# Tuning a minibinder against a MoaD/ThiS family protein

Target, a MoaD/ThiS family protein: MIKNKNISVTIKFFIDLLEFGPPKTETKMPIGSSINSIIKQYKIPIEKKKLIILINGIPQYDCEIALKNGDTIAFFPPLAGG

Starting design, a 93-residue minibinder: HAFRRFLVRLIYAIIAYRKQLHAQAQRLVQQNPHHHHLRRRLQRFMRFLNQLALELYAILVTIDEVEDERELRRIHRRIMRIYRRLIRRARQQ

A model of the two together, with the target as the first chain:
Amino acid sequence: MIKNKNISVTIKFFIDLLEFGPPKTETKMPIGSSINSIIKQYKIPIEKKKLIILINGIPQYDCEIALKNGDTIAFFPPLAGG
Amino acid sequence: HAFRRFLVRLIYAIIAYRKQLHAQAQRLVQQNPHHHHLRRRLQRFMRFLNQLALELYAILVTIDEVEDERELRRIHRRIMRIYRRLIRRARQQ
Repeated sequence: MIKNKNISVTIKFFIDLLEFGPPKTETKMPIGSSINSIIKQYKIPIEKKKLIILINGIPQYDCEIALKNGDTIAFFPPLAGG
Repeated sequence: HAFRRFLVRLIYAIIAYRKQLHAQAQRLVQQNPHHHHLRRRLQRFMRFLNQLALELYAILVTIDEVEDERELRRIHRRIMRIYRRLIRRARQQ
């Protein structure tokens, strides 16, 4: 659909990640947007590697995969190696 | 919600406990490098703790949006099962 070149996603920030974004927000992003698009938009420090990121409750380790309309992306602090 | 508060406290407890075990494992390697069995057991237990924390994170994503009392009871039972798995496995260490 030409008019709807965006997807709608829900983004949630938990625990220490509340410093970078609200507890919950719904936003529109271009089709093809990824977790990296969100990291860039919210200026989440890349040096905080090993963040735990869940898409629809499932851990996602590839930050370049395209998001889908209706996805919920949740950001949590690291679990391991800290 | 009391369930939410307990969930958050459990997550923090697991993270803190894992951090403590990581420090213990590092000291063990430095002081007794021939104790490979104990080191591997601690590493397996720390991986188990990570798995539990991920399960609890998944619950935390949705718990504030749950309005149905039957679903809240199911979530509470799920949290308690995770807690019992933790306690049972911790006693085996």

The site spans strands and loops of the target. Its strands supply the hydrophobic residues F14, I52, L54, A74 and F76, along with T72 and the positively charged K12 and K24. Its loops contribute I15, a stretch from N56 to Y61, and a tail that includes P77, L79, A80 and G81. The starting binder meets this surface mainly through helix 2, with further contacts from helix 1.

All structures and outcomes here are computed, and none has been measured experimentally.

## 1. Y57→W

Binder Y57, on helix 2, rests against target I52, F76 and L79 and hydrogen bonds to the backbone of P77. When introduced into this binder, Y57→W is predicted to impair binding severely. No reliable bound arrangement emerges, which suggests that the larger indole ring does not fit. Tyrosine stays.

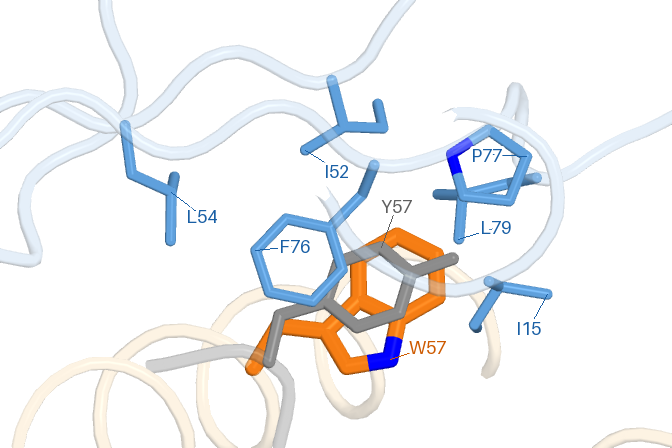
Y57→W near target I52, F76 and L79, with the old side chain gray, the new one orange and target residues blue. Dashes in these pictures mark polar contacts in a single prediction; some don't hold up in repeat predictions, and the text doesn't count them.

## 2. I15→M + L60→F + V61→L

Binder I15 touches target L79, and binder L60 touches target F14. Binder V61 meets target F14, A74 and F76 and makes a backbone hydrogen bond with K12. This mutant is predicted to associate far less readily than the starting design.

M15 now meets target I15, and F60 spreads over target F14, I15 and F76. L61 keeps the hydrogen bond but leaves target A74 and F76. The larger side chains may displace the binder, since contacts with target G57 and A80 also disappear.

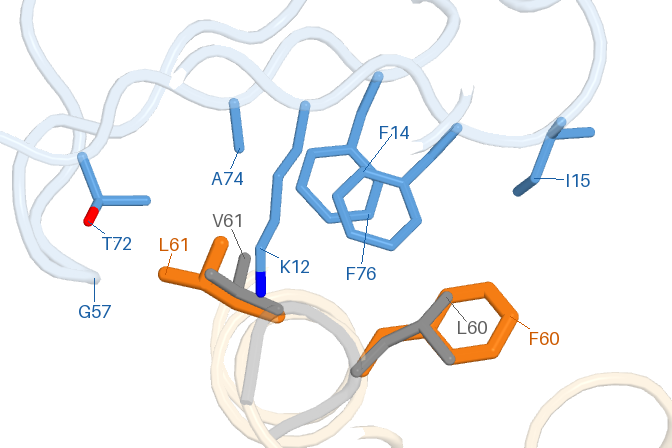
V61→L and L60→F beside target K12, F14, I15 and F76.

## 3. A23→S

Binder A23, on helix 1, has no lasting contact with the target. If A23→S is introduced, predicted binding stays about the same. Serine finds no partner on the target either, which probably explains the indifference. The starting design remains the best so far.

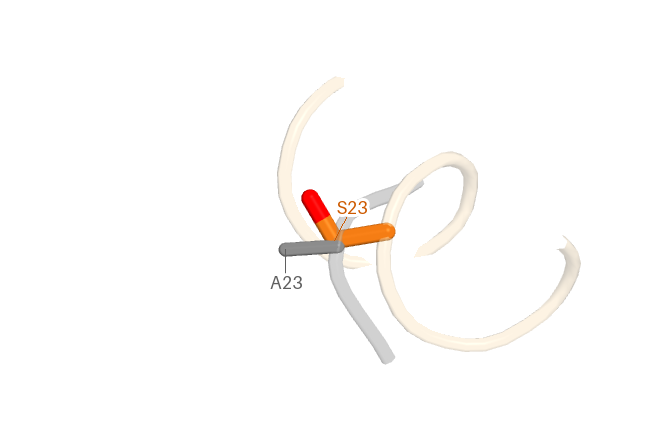
A23→S, with no target residue close enough to be drawn.

## 4. Y57→L + V61→M + E65→D

Binder Y57 and V61 both lean on target F76 and its hydrophobic neighbours, while binder E65 forms salt bridges with target K12 and K24. With these mutations present, the binder's modelled hold is roughly unchanged, and they are not kept.

L57 retains only target F76, whereas M61 leaves that ring and reaches target L54 and T72. D65 preserves the salt bridges. Gains at one position may offset losses at another.

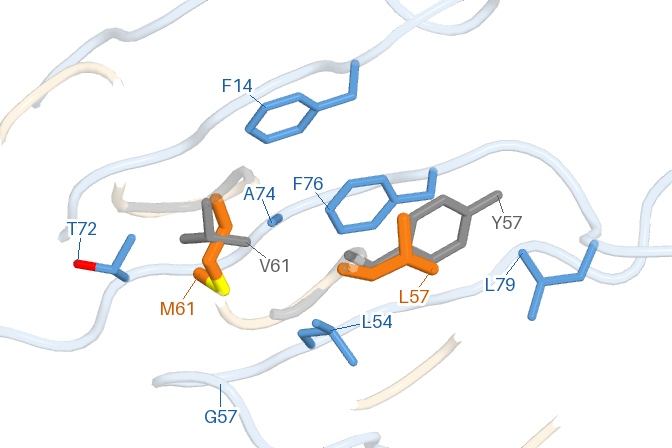
V61→M and Y57→L among target F14, L54, T72, A74 and F76.

## 5. Y57→I + A58→M + L60→T

Binder Y57 covers target I52, F76 and L79, binder A58 lies against target G57, and binder L60 meets target F14. For this combination, the model expects binding to fall sharply.

The mutant cannot be placed on the target with confidence. Isoleucine and threonine branch close to the backbone and suit helices less well than leucine does, and methionine may crowd target G57. Any of these could contribute.

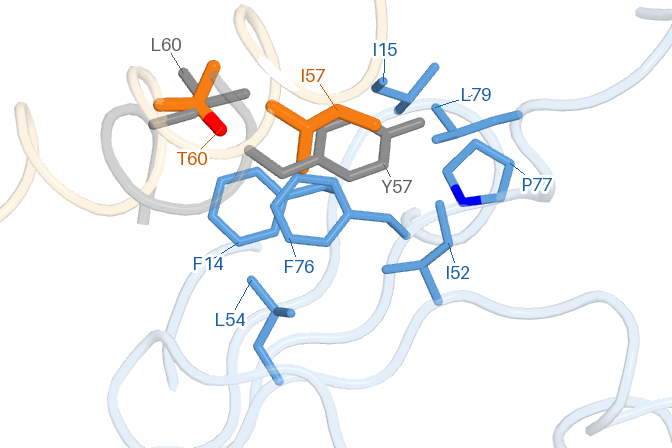
Y57→I and L60→T near target F14, I52, F76 and L79.

## 6. K19→H + N50→V + Y57→W

Binder K19 has no regular partner, N50 only grazes target L79 and A80, and binder Y57 sits among target I52, F76 and L79. If these mutations are engineered in, the target is predicted to find the binder a much looser partner.

Again no convincing complex forms. Tryptophan alone has that effect in mutant 1, so the result says little about the other mutations.

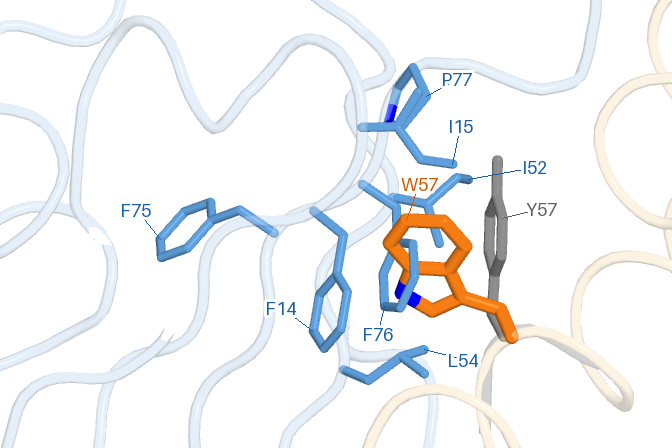
Y57→W, with the mutant laid onto the earlier design's pose, near target I52, F76 and P77.

## 7. L54→A

Binder L54, on helix 2, nestles against target I52, P59 and L79. Introducing L54→A impairs predicted binding.

Alanine only brushes target P59, so the likely cost is lost hydrophobic burial. Contacts shift elsewhere, including a new salt bridge from binder D64 to target K12, but do not compensate. Leucine stays.

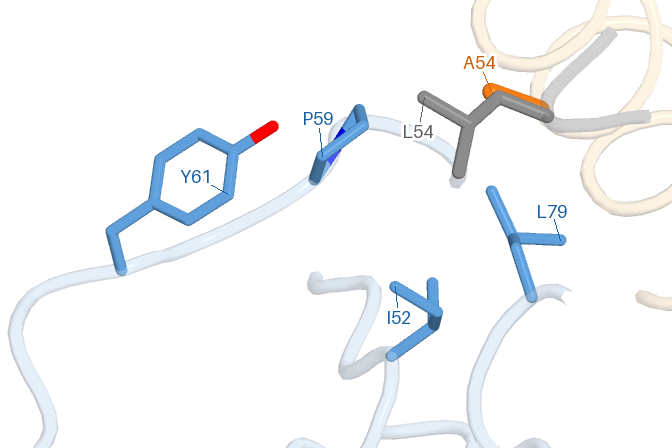
L54→A facing target I52, P59, Y61 and L79.

## 8. F3→L + A23→S + T62→F

Binder F3 and A23, on helix 1, and T62, on helix 2, all lack a steady partner on the target. This mutant is predicted to associate more readily than the starting design. It becomes the best design so far, and all three mutations carry forward.

F62 now lies against target N56 and T72, while L3 and S23 stay out of contact and binder V61 loses target F14. The phenyl ring plausibly helps by widening the interface, although no mutant tests it alone.

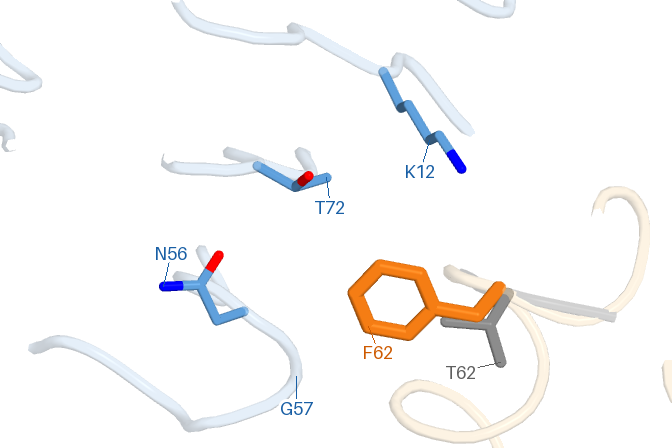
T62→F beside target K12, N56, G57 and T72.

## 9. R4→L + V61→P + F62→M

Binder R4 skims target F14, V61 sits on target A74 and F76, and binder F62 covers target N56 and T72. If these mutations are introduced, binding is expected to weaken greatly relative to the best design so far.

Neither L4 nor M62 holds a target contact. P61 keeps valine's contacts and adds target F14, but proline tends to distort helices. That strain or the missing phenyl ring could explain the drop.

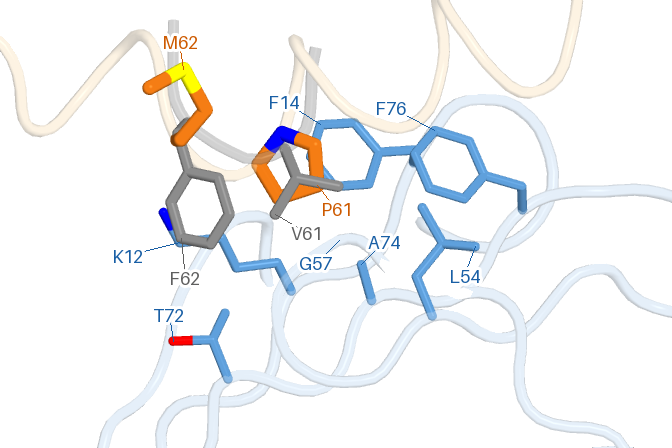
V61→P and F62→M near target F14, T72, A74 and F76.

## 10. N50→E + Y57→F + A58→L

Binder N50 just reaches target L79, and binder A58 abuts target G57. Binder Y57 combines hydrophobic packing with its hydrogen bond to target P77. With these mutations present, the predicted hold loosens markedly.

E50 meets target L79, and F57 keeps the packing but lacks the hydrogen bond. L58 still touches target G57, while binder F62 loses target T72. Extra bulk at 58 may lift this part of the helix, but the individual effects cannot be separated.

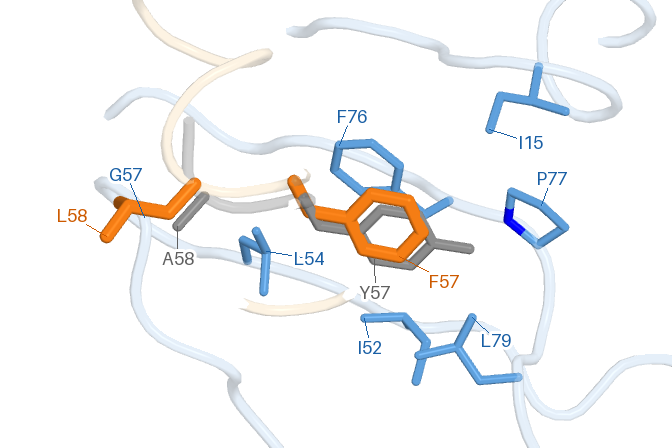
Y57→F and A58→L near target I52, G57, F76, P77 and L79.

## 11. Y57→M

Binder Y57 presents its ring to target I52, F76 and L79 and bonds to the backbone of P77. For Y57→M, the model expects binding to hold about level.

Methionine keeps the hydrophobic contacts without the hydrogen bond, while binder R18 gains target L79 and binder V61 regains target F14. The bond therefore seems dispensable when a flexible, nonpolar side chain fills the space. With no clear gain, tyrosine stays.

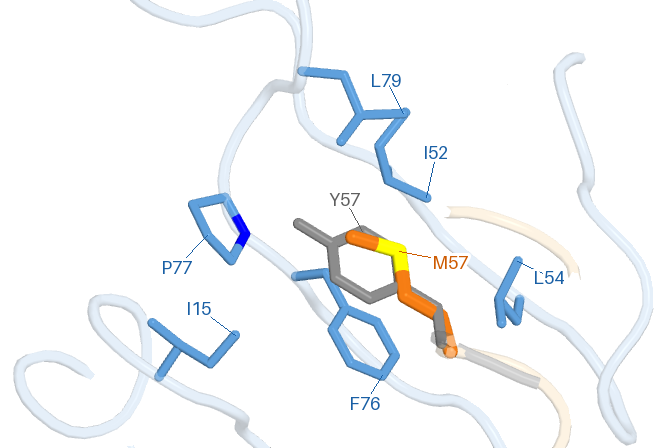
Y57→M among target I52, F76, P77 and L79.

## 12. L60→K

In the best design so far, binder L60 touches target F14 and F76. With L60→K engineered in, the target is expected to find the binder a looser partner.

Lysine reaches the same rings, though binder I15 loses target L79. Placing a charge on this hydrophobic patch probably carries a desolvation cost that leucine avoids. The mutation is dropped.

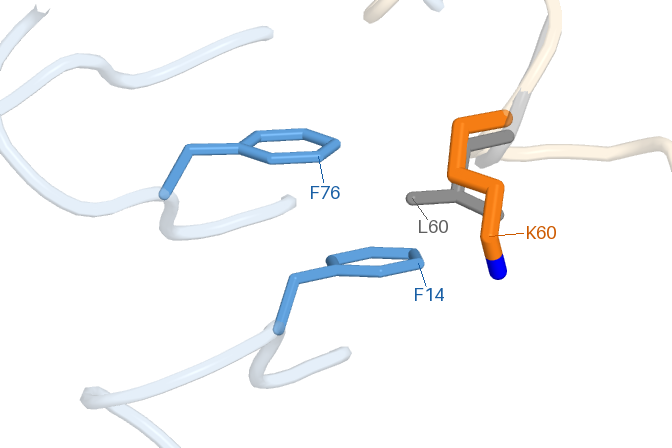
L60→K beside target F14 and F76.

## 13. A53→N

Binder A53, on helix 2, touches target L79. When introduced into this binder, A53→N improves predicted binding, giving a new best design so far.

Asparagine still meets target L79, and the differences appear elsewhere. Binder H22 gains target A80, binder V61 gains target L54, and binder D64 forms a salt bridge with target K12. Binder I15 and A58 lose their contacts. A small shift in seating may be responsible, though asparagine's own contact does not explain it.

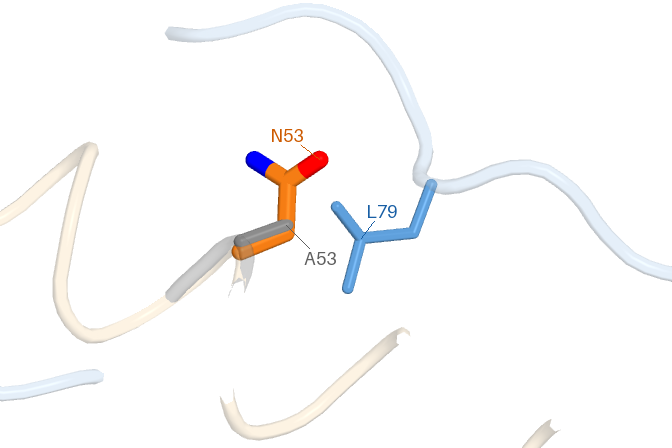
A53→N next to target L79.

## 14. Y57→Q

Binder Y57 now rests on target I52, F76 and L79 without its earlier hydrogen bond. The Y57→Q mutant is predicted to associate far less readily than the best design so far.

Glutamine keeps target I52 and F76 but loses L79. Binder H22 also lets go of the target's tail, and binder L54 leaves target I52. Because the similarly sized methionine is tolerated in mutant 11, polarity is the likelier problem.

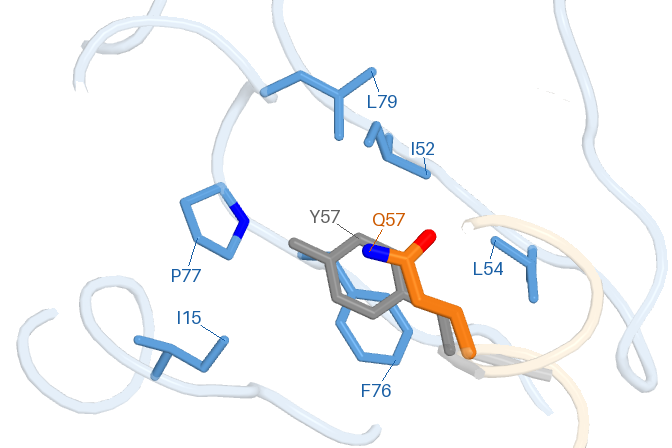
Y57→Q among target I52, F76, P77 and L79.

## 15. Y12→F

Binder Y12, on helix 1, leans on target I15. If Y12→F is introduced, computed binding stays about the same, and the mutation is not kept.

Phenylalanine preserves the contact, suggesting that the hydroxyl adds little. New contacts from binder K19 to target A80 and from binder A58 to target G57 bring no clear benefit.

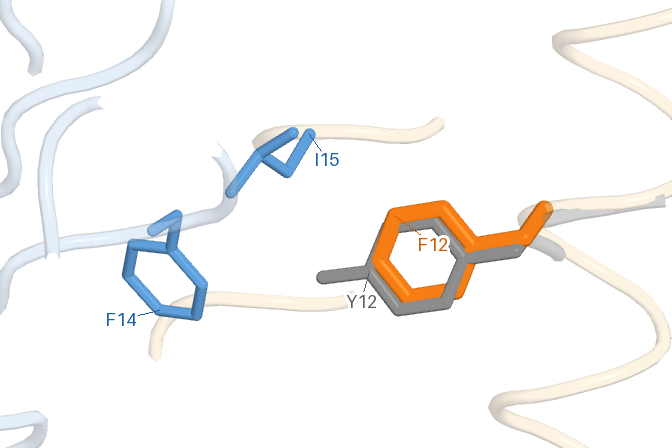
Y12→F beside target F14 and I15.

## 16. Y57→T + L60→E + F62→S

Binder Y57 and L60 together cover target F14, I52, F76 and L79, while binder F62 meets target N56 and T72. With these mutations present, the binder's hold is predicted to loosen drastically.

No dependable binding arrangement remains. Each mutation swaps a large, mostly nonpolar side chain for a small polar or charged one, which probably strips away too much hydrophobic surface.

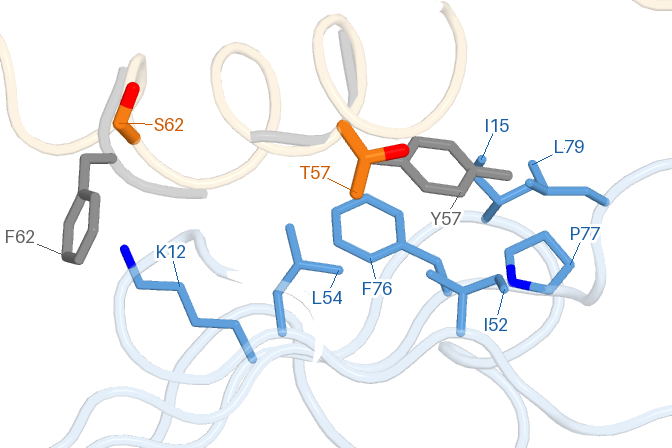
Y57→T and F62→S, with the mutant laid onto the earlier design's pose, shown with target K12, I52, F76 and L79.

## 17. N50→D

In the best design so far, binder N50 lies against target L79. For N50→D, the model expects binding to hold roughly steady.

Aspartate has nearly the same shape and keeps the contact, so this position appears to accept a negative charge without benefiting from it. Asparagine stays.

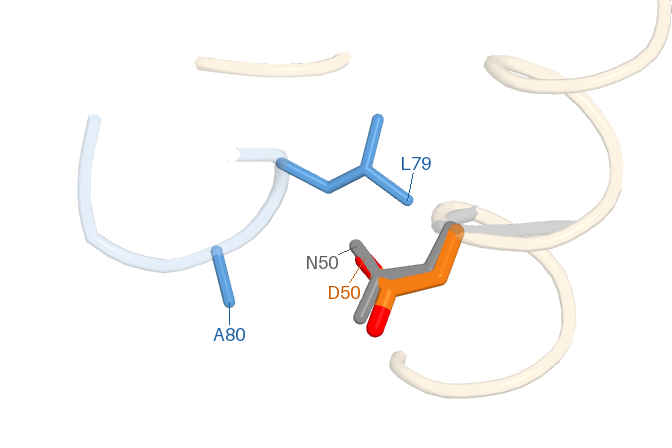
N50→D near target L79 and A80.

## What this target wants from a binder

The best design overall is mutant 13, which carries F3→L + A23→S + A53→N + T62→F. It is predicted to bind far better than the starting design, with a confidently modelled interface.

Final design: HALRRFLVRLIYAIIAYRKQLHSQAQRLVQQNPHHHHLRRRLQRFMRFLNQLNLELYAILVFIDEVEDERELRRIHRRIMRIYRRLIRRARQQ

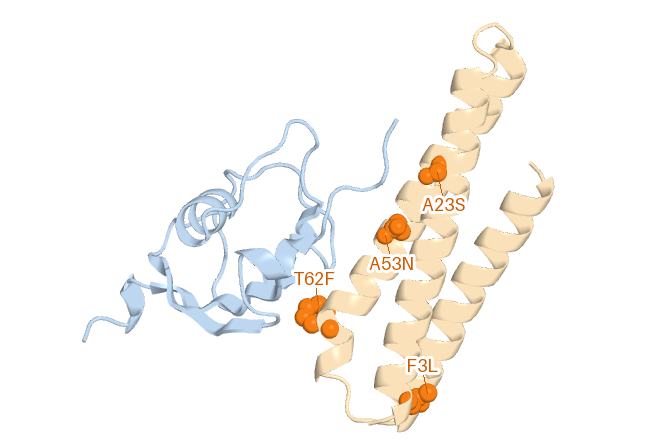
The whole final complex, with the target pale blue, the binder pale orange and side chains that differ from the start as orange spheres.

The predictions favor a hydrophobic face on binder helix 2, where L54, Y57, L60 and V61 cover the target's strands and reach its P59 and L79. Leucine suits binder positions 54 and 60. Position 57 accepts tyrosine or methionine, and leucine in one combination, so fit seems to matter more than a hydrogen bond.

Around this core, the predictions favor binder N53 beside target L79. They probably also favor binder F62 against target N56 and T72, though it arrives with other mutations. Acidic side chains at binder 64 and 65 pair with target K12, and the latter also with target K24. From helix 1, an aromatic ring at 12 meets target I15, and binder H22 hydrogen bonds to the backbone of target A80.

The clearest things to avoid in these predictions are tryptophan or glutamine at binder 57, alanine at 54 and lysine at 60. Proline at 61, bulk at 58, and enlarging 60 and 61 together also look unfavorable, although that evidence comes only from combined mutations.